Side-chain changes in a minibinder against an OmpW/AlkL family protein

The starting design was a 69-residue minibinder modelled against an OmpW/AlkL family protein from Paraburkholderia.

Target: MRNVSLATTRSWPPILFVKYYFGAPQARLRPFVGVGVNYTWYSNTQLNSTFASALRQVAGPGGQAKASLSPSWNPAFNVGASYNISKNWYATASVTYLSLKTNATVSAVAANGHAVLTNKTRITANPVITFVGIGYRF

Starting binder: DSLALELALATVKADDDDDDVRVSGTGPALVVEVRDPGSNVSVAIAFQPFDMTDPNRRLIRRIERQLRN

A model of the two together, with the target as the first chain:
């Protein structure tokens, strides 16, 4: 029971950064820092079938189980470096700290559309995002 | 202004190891960056989709208590 996933969701966390690069513009290696804001929303939230069935039993005949996560605005911080390979190509690596908060709602909804059971909680997560890639400057 | 496109592998991991929320994932990321020539400052948009597993664990325990009653 403990390791069984009860819900999964797909999240979409674009982050807008303002970045400051250290060193000379022509330097091969340029460390940077950044601050930003993220807007995260969720799609395809899915309940485990056993859990969903329990909620549907509470909802009664013709009812359904619903789950959702609220979209949110979240601050982000970033440190990293770029390495200039050529005039147009560079490598980049960074670590982003994202302070992610959202509200989760799980409901059993009867056939007439009324929620028989509704539970809401606030979720706080502090994900660390590592980023390693290649960039092209036009 | 100069424009850059970055394609990368992003790895997401929650800082907190507690049972209430787990965030993890590895996937493609796209970054678009704009910088004025000669400036040390740029603006970038990063897009890094990921999956969240057990994001409602505290809520689920609360519901389980209610269902027992």
């Amino acid at each position: 029971m403990r390791n069984v996933s009860l819900a999964t969701t797909r999240s979409w966390p674009p982050i807008l950064f303002v970045k400051y690069y250290f060193g000379a513009p022509q330097a091969r290696l340029r460390p940077f820092v950044g601050v930003g804001v993220n807007y995260t929303w969720y799609s395809n939230t899915q309940l485990n079938s056993t859990f969903a069935s329990a909620l549907r039993q509470v909802a009664g005949p013709g009812g359904q189980a619903k789950a959702s996560l609220s979209p949110s605005w979240n601050p982000a911080f970033n440190v990293g470096a770029s390495y200039n390979i050529s005039k147009n190509w560079y490598a980049t690596a960074s670590v982003t700290y994202l302070s992610l908060k959202t509200n989760a709602t799980v409901s059993a909804v009867a056939a007439n559309g009324h929620a028989v059971l509704t539970n809401k909680t606030r979720i706080t997560a502090n994900p660390v995002i590592t980023f390693v890639g290649i960039g092209y400057r036009f | 202004d100069s424009l850059a496109l970055e394609l990368a592998l992003a790895t997401v991991k929650a800082d907190d190891d507690d049972d209430d929320v787990r965030v993890s994932g590895t996937g493609p990321a796209l970054v678009v960056e704009v910088r004025d020539p000669g400036s040390n400052v740029s603006v970038a948009i990063a897009f890094q989709p990921f999956d969240m597993t057990d994001p409602n664990r505290r809520l689920i325990r609360r519901i389980e208590r209610q269902l027992r009653n």

The binder sat against the target mainly through backbone hydrogen bonds between strands. Its first strand ran along target Val128 to Phe138, its third along target Ile15 to Lys19, and its fourth along target Thr9 to Ser11. Its helix rested on a largely nonpolar patch that included target Phe51, Val106 and Leu117. All structures and outcomes here came from computation, and no affinity was measured.

1. Binder Leu59 to Phe left the modelled interface about as good as that of the starting design. In the helix, leucine had packed against target Val106, Asn119 and Thr121. The ring kept Val106 and Thr121 but lost Asn119, suggesting room for a larger hydrophobic group but no reward for it. Leucine was retained.

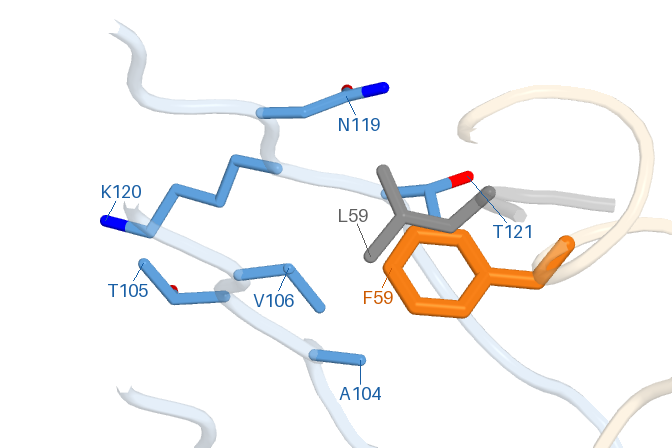
Binder Leu59 to Phe near target Val106, Asn119 and Thr121, with the old side chain gray, the new one orange and target residues blue. Dashes in these pictures mark polar contacts in a single prediction; some don't hold up in repeat predictions, and the text doesn't count them.

2. Binder Phe50 to Tyr was expected to have little effect on affinity. Both rings, on the fourth strand, lay against target Ser11 and Pro13, and backbone pairing with Ser11 persisted, although another hydrogen bond to that residue was lost. The added hydroxyl found no target partner, and phenylalanine stayed.

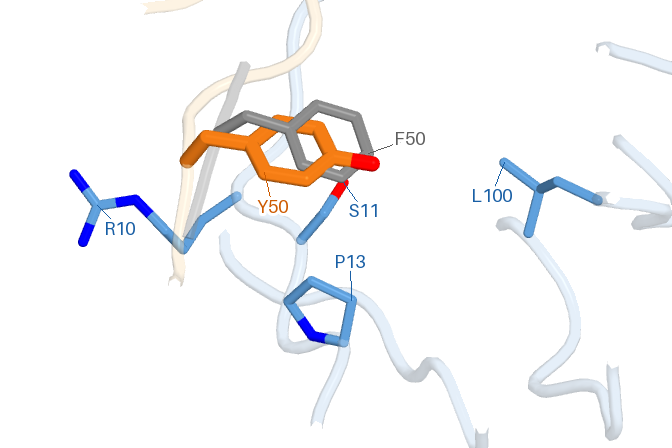
Binder Phe50 to Tyr beside target Ser11 and Pro13.

3. With binder Val43 to Met, the design was about as likely to bind, by the model. This third-strand valine only grazed target Leu16 and Phe17, and methionine merely added a glancing contact with Val18. The extra length apparently found nothing to fill, and the mutation was dropped.

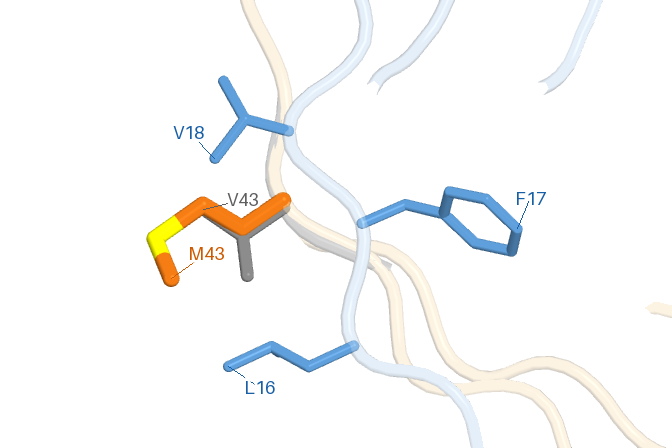
Binder Val43 to Met near target Leu16, Phe17 and Val18.

4. Binder Asn56 to Gln made the modelled interface deteriorate sharply. Asparagine, in the loop before the helix, had packed against target Ile123. The mutant could not be placed reliably, so its contacts offered no explanation. The shorter amide may have suited the local geometry, and it was kept.

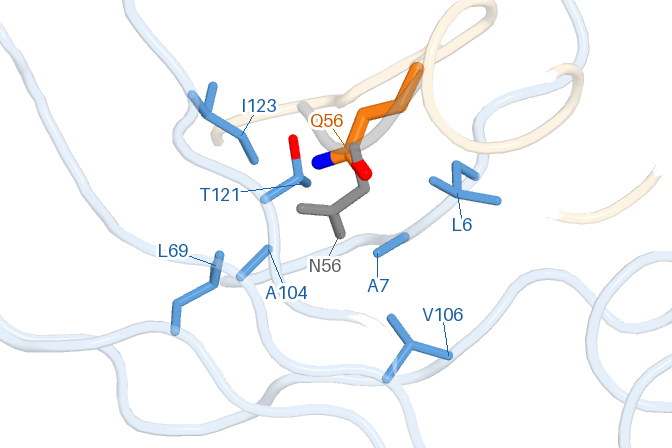
Binder Asn56 to Gln among target residues including Leu6, Thr121 and Ile123.

5. Binder Arg57 to Glu was expected to reduce affinity greatly. The helix arginine had lain near the like charge of target Arg2, with which glutamate formed a salt bridge. However, the first strand lost contacts, including the backbone bond from binder Leu3 to target Phe138. A shift in pose may have outweighed the local attraction, and the starting design remained the best so far.

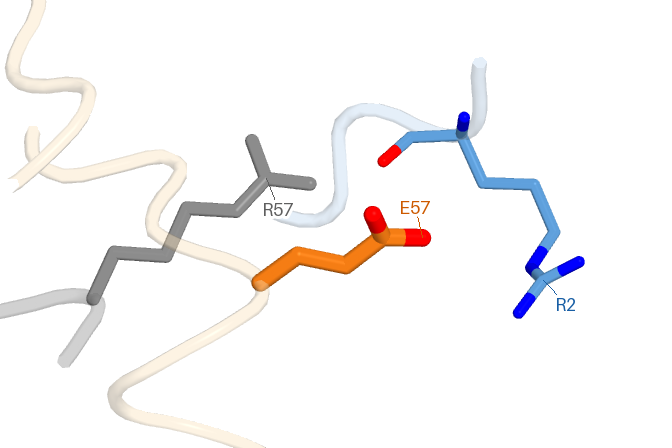
Binder Arg57 to Glu beside target Arg2, with the old binder superimposed on the new pose.

6. Binder Ala46 to Arg made no clear difference to predicted affinity. The third-strand backbone still paired with target Ile15, while arginine added packing against target Phe17 and Phe131 and hydrogen bonds to Ser94 and Thr96. The cost of partly burying a flexible, charged group may have cancelled these gains. Alanine stayed.

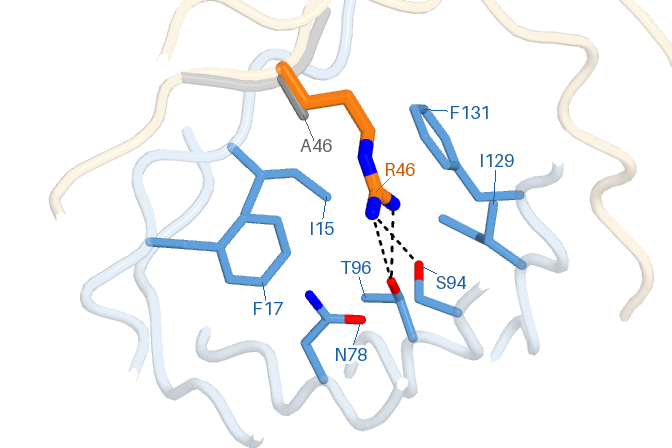
Binder Ala46 to Arg among target Phe17, Ser94, Thr96 and Phe131.

7. After binder Gln48 to Val, the modelled interface held roughly level. This loop position exchanged packing on target Ile129 for packing on Phe131. Other contacts came and went, with the helix losing some hold on target Phe51 and Val58. The apparently even trade was not adopted.

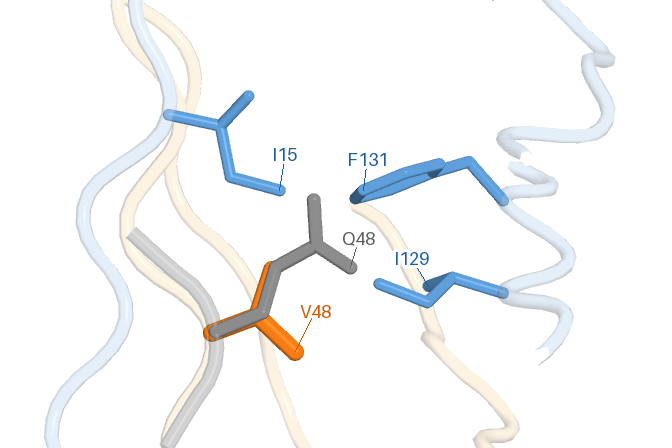
Binder Gln48 to Val near target Ile129 and Phe131.

8. Binder Asp54 to Ile improved the modelled interface. Aspartate, on the fourth strand, had only brushed target Val4, Ser5 and Ala7. Isoleucine formed backbone hydrogen bonds with target Leu6 and Ala7 and packed against Leu69. A beta-branched, nonpolar residue favors strand geometry, which plausibly extended the pairing while removing a charge from hydrophobic surroundings. This became the best design so far.

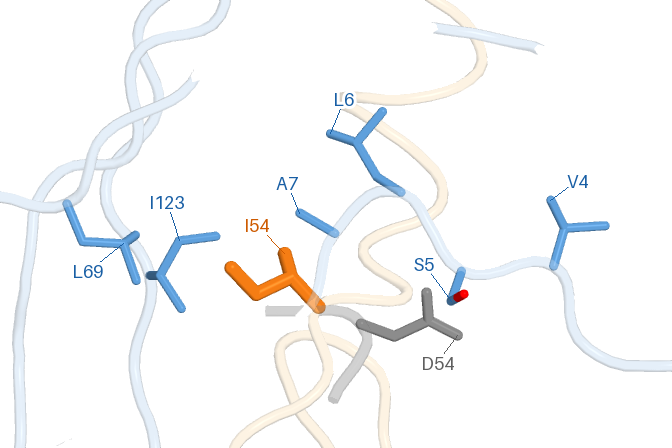
Binder Asp54 to Ile near target Leu6, Ala7 and Leu69.

9. Binder Pro55 to Phe, added to that design, was expected to enhance affinity. The loop proline had made only marginal contact with target Val4, Ser5 and Leu6, whereas phenylalanine packed against Val4 and Ser5. The broad ring probably covered this stretch better, and removing proline may also have freed the backbone. The mutation was carried forward.

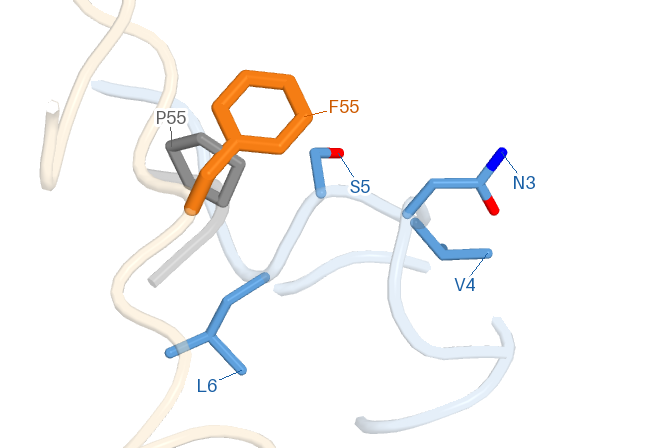
Binder Pro55 to Phe alongside target Asn3, Val4, Ser5 and Leu6.

10. Binder Gly25 to Glu made the design more likely to bind, by the model. Neither residue at this second-strand position contacted the target consistently. Elsewhere, binder Asp19 engaged target Ala125 and Asn126, and binder Asp20 paired with the backbone of target Thr124, although binder Ile54 lost target Leu69. Replacing a flexible glycine may have steadied the strand and the preceding loop, an indirect effect that the contacts could not establish. The best design so far now carried Glu25, Ile54 and Phe55.

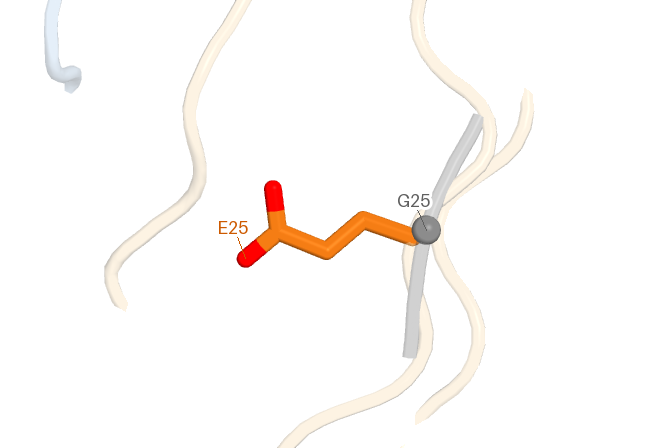
Binder Gly25 to Glu, with no target residue close enough to be drawn.

11. Binder Met52 to Val was expected to reduce affinity. From the fourth strand, methionine had packed against target Thr9, Tyr42 and Leu100. Valine preserved the backbone bond to Thr9 but none of that packing. Reach seemed to matter more here than strand preference, and methionine was retained.

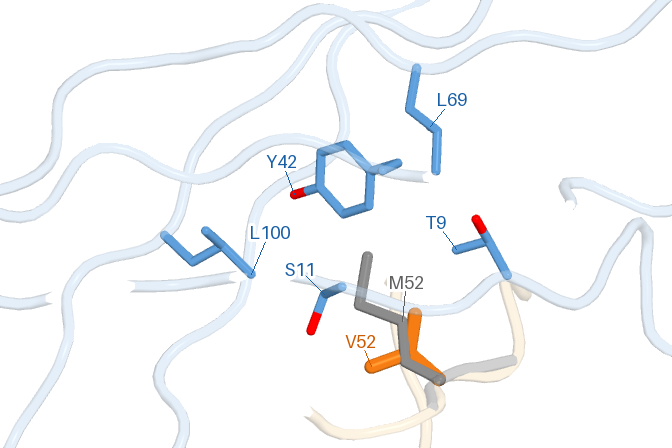
Binder Met52 to Val near target Thr9, Tyr42 and Leu100.

12. Binder Glu33 to Gln neither improved nor weakened the modelled interface appreciably. The second-strand glutamate had formed a salt bridge with target Lys19 and a hydrogen bond with Tyr21. Glutamine hydrogen-bonded to both, suggesting that the charge was dispensable if polar contact remained. Glutamate stayed.

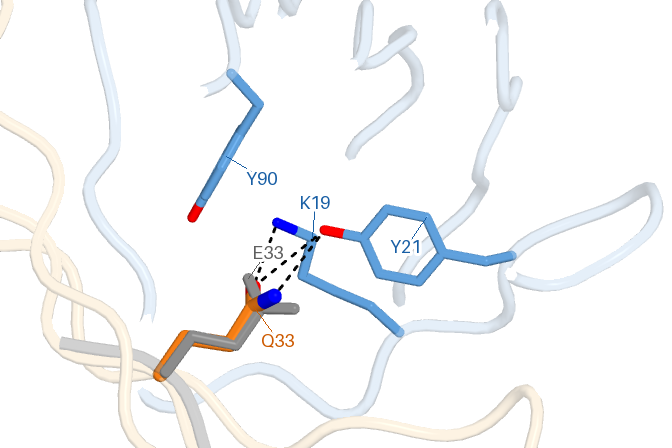
Binder Glu33 to Gln beside target Lys19 and Tyr21.

13. With binder Asp19 to Thr, the modelled interface deteriorated. The loop aspartate had packed on target Ala125 and hydrogen-bonded to the backbone of Asn126. Threonine only skimmed target Thr124, and neighboring binder Asp20 lost a hydrogen bond and packing there. The carboxylate had probably helped anchor the loop, and the mutation was discarded.

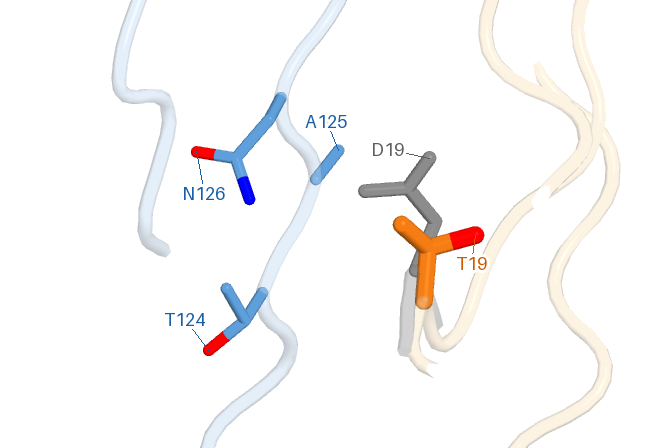
Binder Asp19 to Thr near target Thr124, Ala125 and Asn126.

14. Binder Val41 to Leu left expected affinity essentially unchanged. In the best design so far, this third-strand valine made only light contact with target Val18, Lys19 and Tyr20. Leucine packed against Tyr20, but this addition was apparently too small to matter, and valine remained.

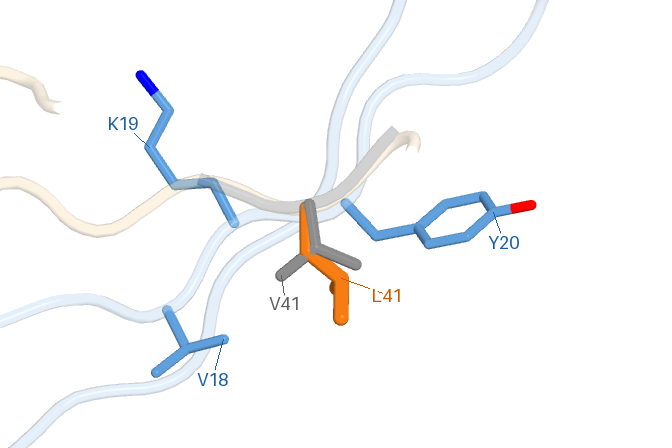
Binder Val41 to Leu beside target Val18, Lys19 and Tyr20.

15. Binder Asp19 to Tyr made binding less likely, by the model. Tyrosine gave up the loop's contacts with target Ala125 and Asn126 and found no lasting replacement, while binder Asp20 lost its backbone pairing with target Thr124. Both a small hydroxyl residue and a large aromatic one had thus loosened this loop, consistent with a specific role for aspartate, which was kept.

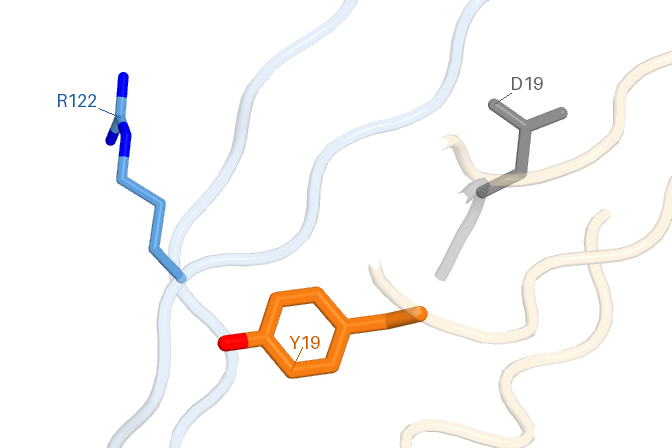
Binder Asp19 to Tyr with target Arg122 drawn and the old binder superimposed on the new pose.

16. For binder Asp18 to Ser, predicted affinity was much the same. Both loop residues lay at the fringe of target Thr124, and contacts elsewhere shifted in both directions. Unlike its neighbor Asp19, this aspartate seemed to contribute little, and the change was not adopted.

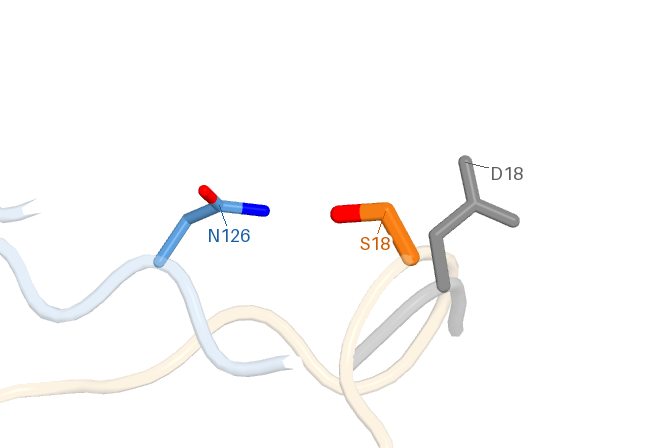
Binder Asp18 to Ser near target Asn126.

17. Binder Lys13 to Arg left the modelled interface comparable to that of the best design so far. Both first-strand residues bonded to target Val128 through the backbone, which probably explained why exchanging one long cation for another mattered little. Lysine stayed.

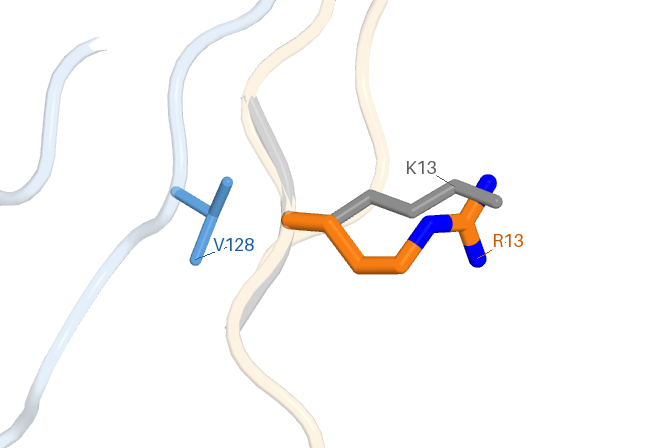
Binder Lys13 to Arg beside target Val128.

The best design overall combined binder Gly25 to Glu, Asp54 to Ile and Pro55 to Phe. Its interface was predicted with confidence and was far better, by the model, than that of the starting design.

Final binder: DSLALELALATVKADDDDDDVRVSETGPALVVEVRDPGSNVSVAIAFQPFDMTIFNRRLIRRIERQLRN

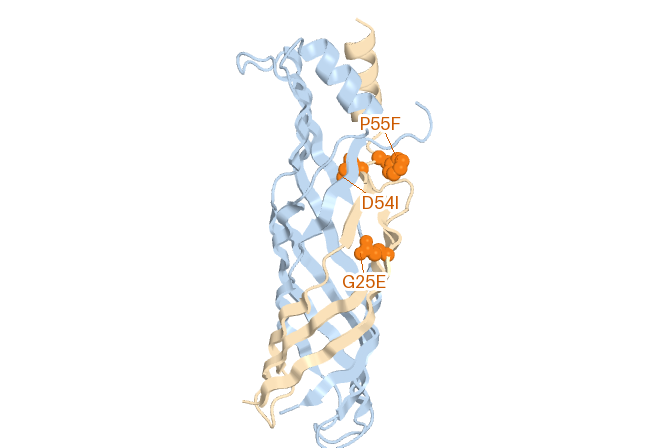
The final complex, with the target pale blue, the binder pale orange and side chains that differ from the start shown as orange spheres.

The predictions favored a binder that paired backbones with target Val128 to Phe138, Ile15 to Lys19 and Leu6 to Ser11, and laid nonpolar helix residues against target Leu6, Phe51 and Val106. On the binder, they favored a branched hydrophobic residue at 54, an aromatic ring at 55, and methionine's reach at 52 toward target Tyr42 and Leu100. They also favored aspartate at binder position 19 to meet the backbone of target Asn126, and glutamate over glycine at 25, away from the target. At binder position 33, either an acid or an amide served target Lys19 and Tyr21.

The changes to avoid, by the model, were lengthening binder Asn56 to Gln, reversing the charge of Arg57, shortening Met52 to Val, and replacing Asp19 with Thr or Tyr. Extra bulk at binder positions 41, 43, 46 and 59 brought no predicted benefit, and even a new salt bridge accompanied a much poorer modelled interface when strand contacts were lost elsewhere.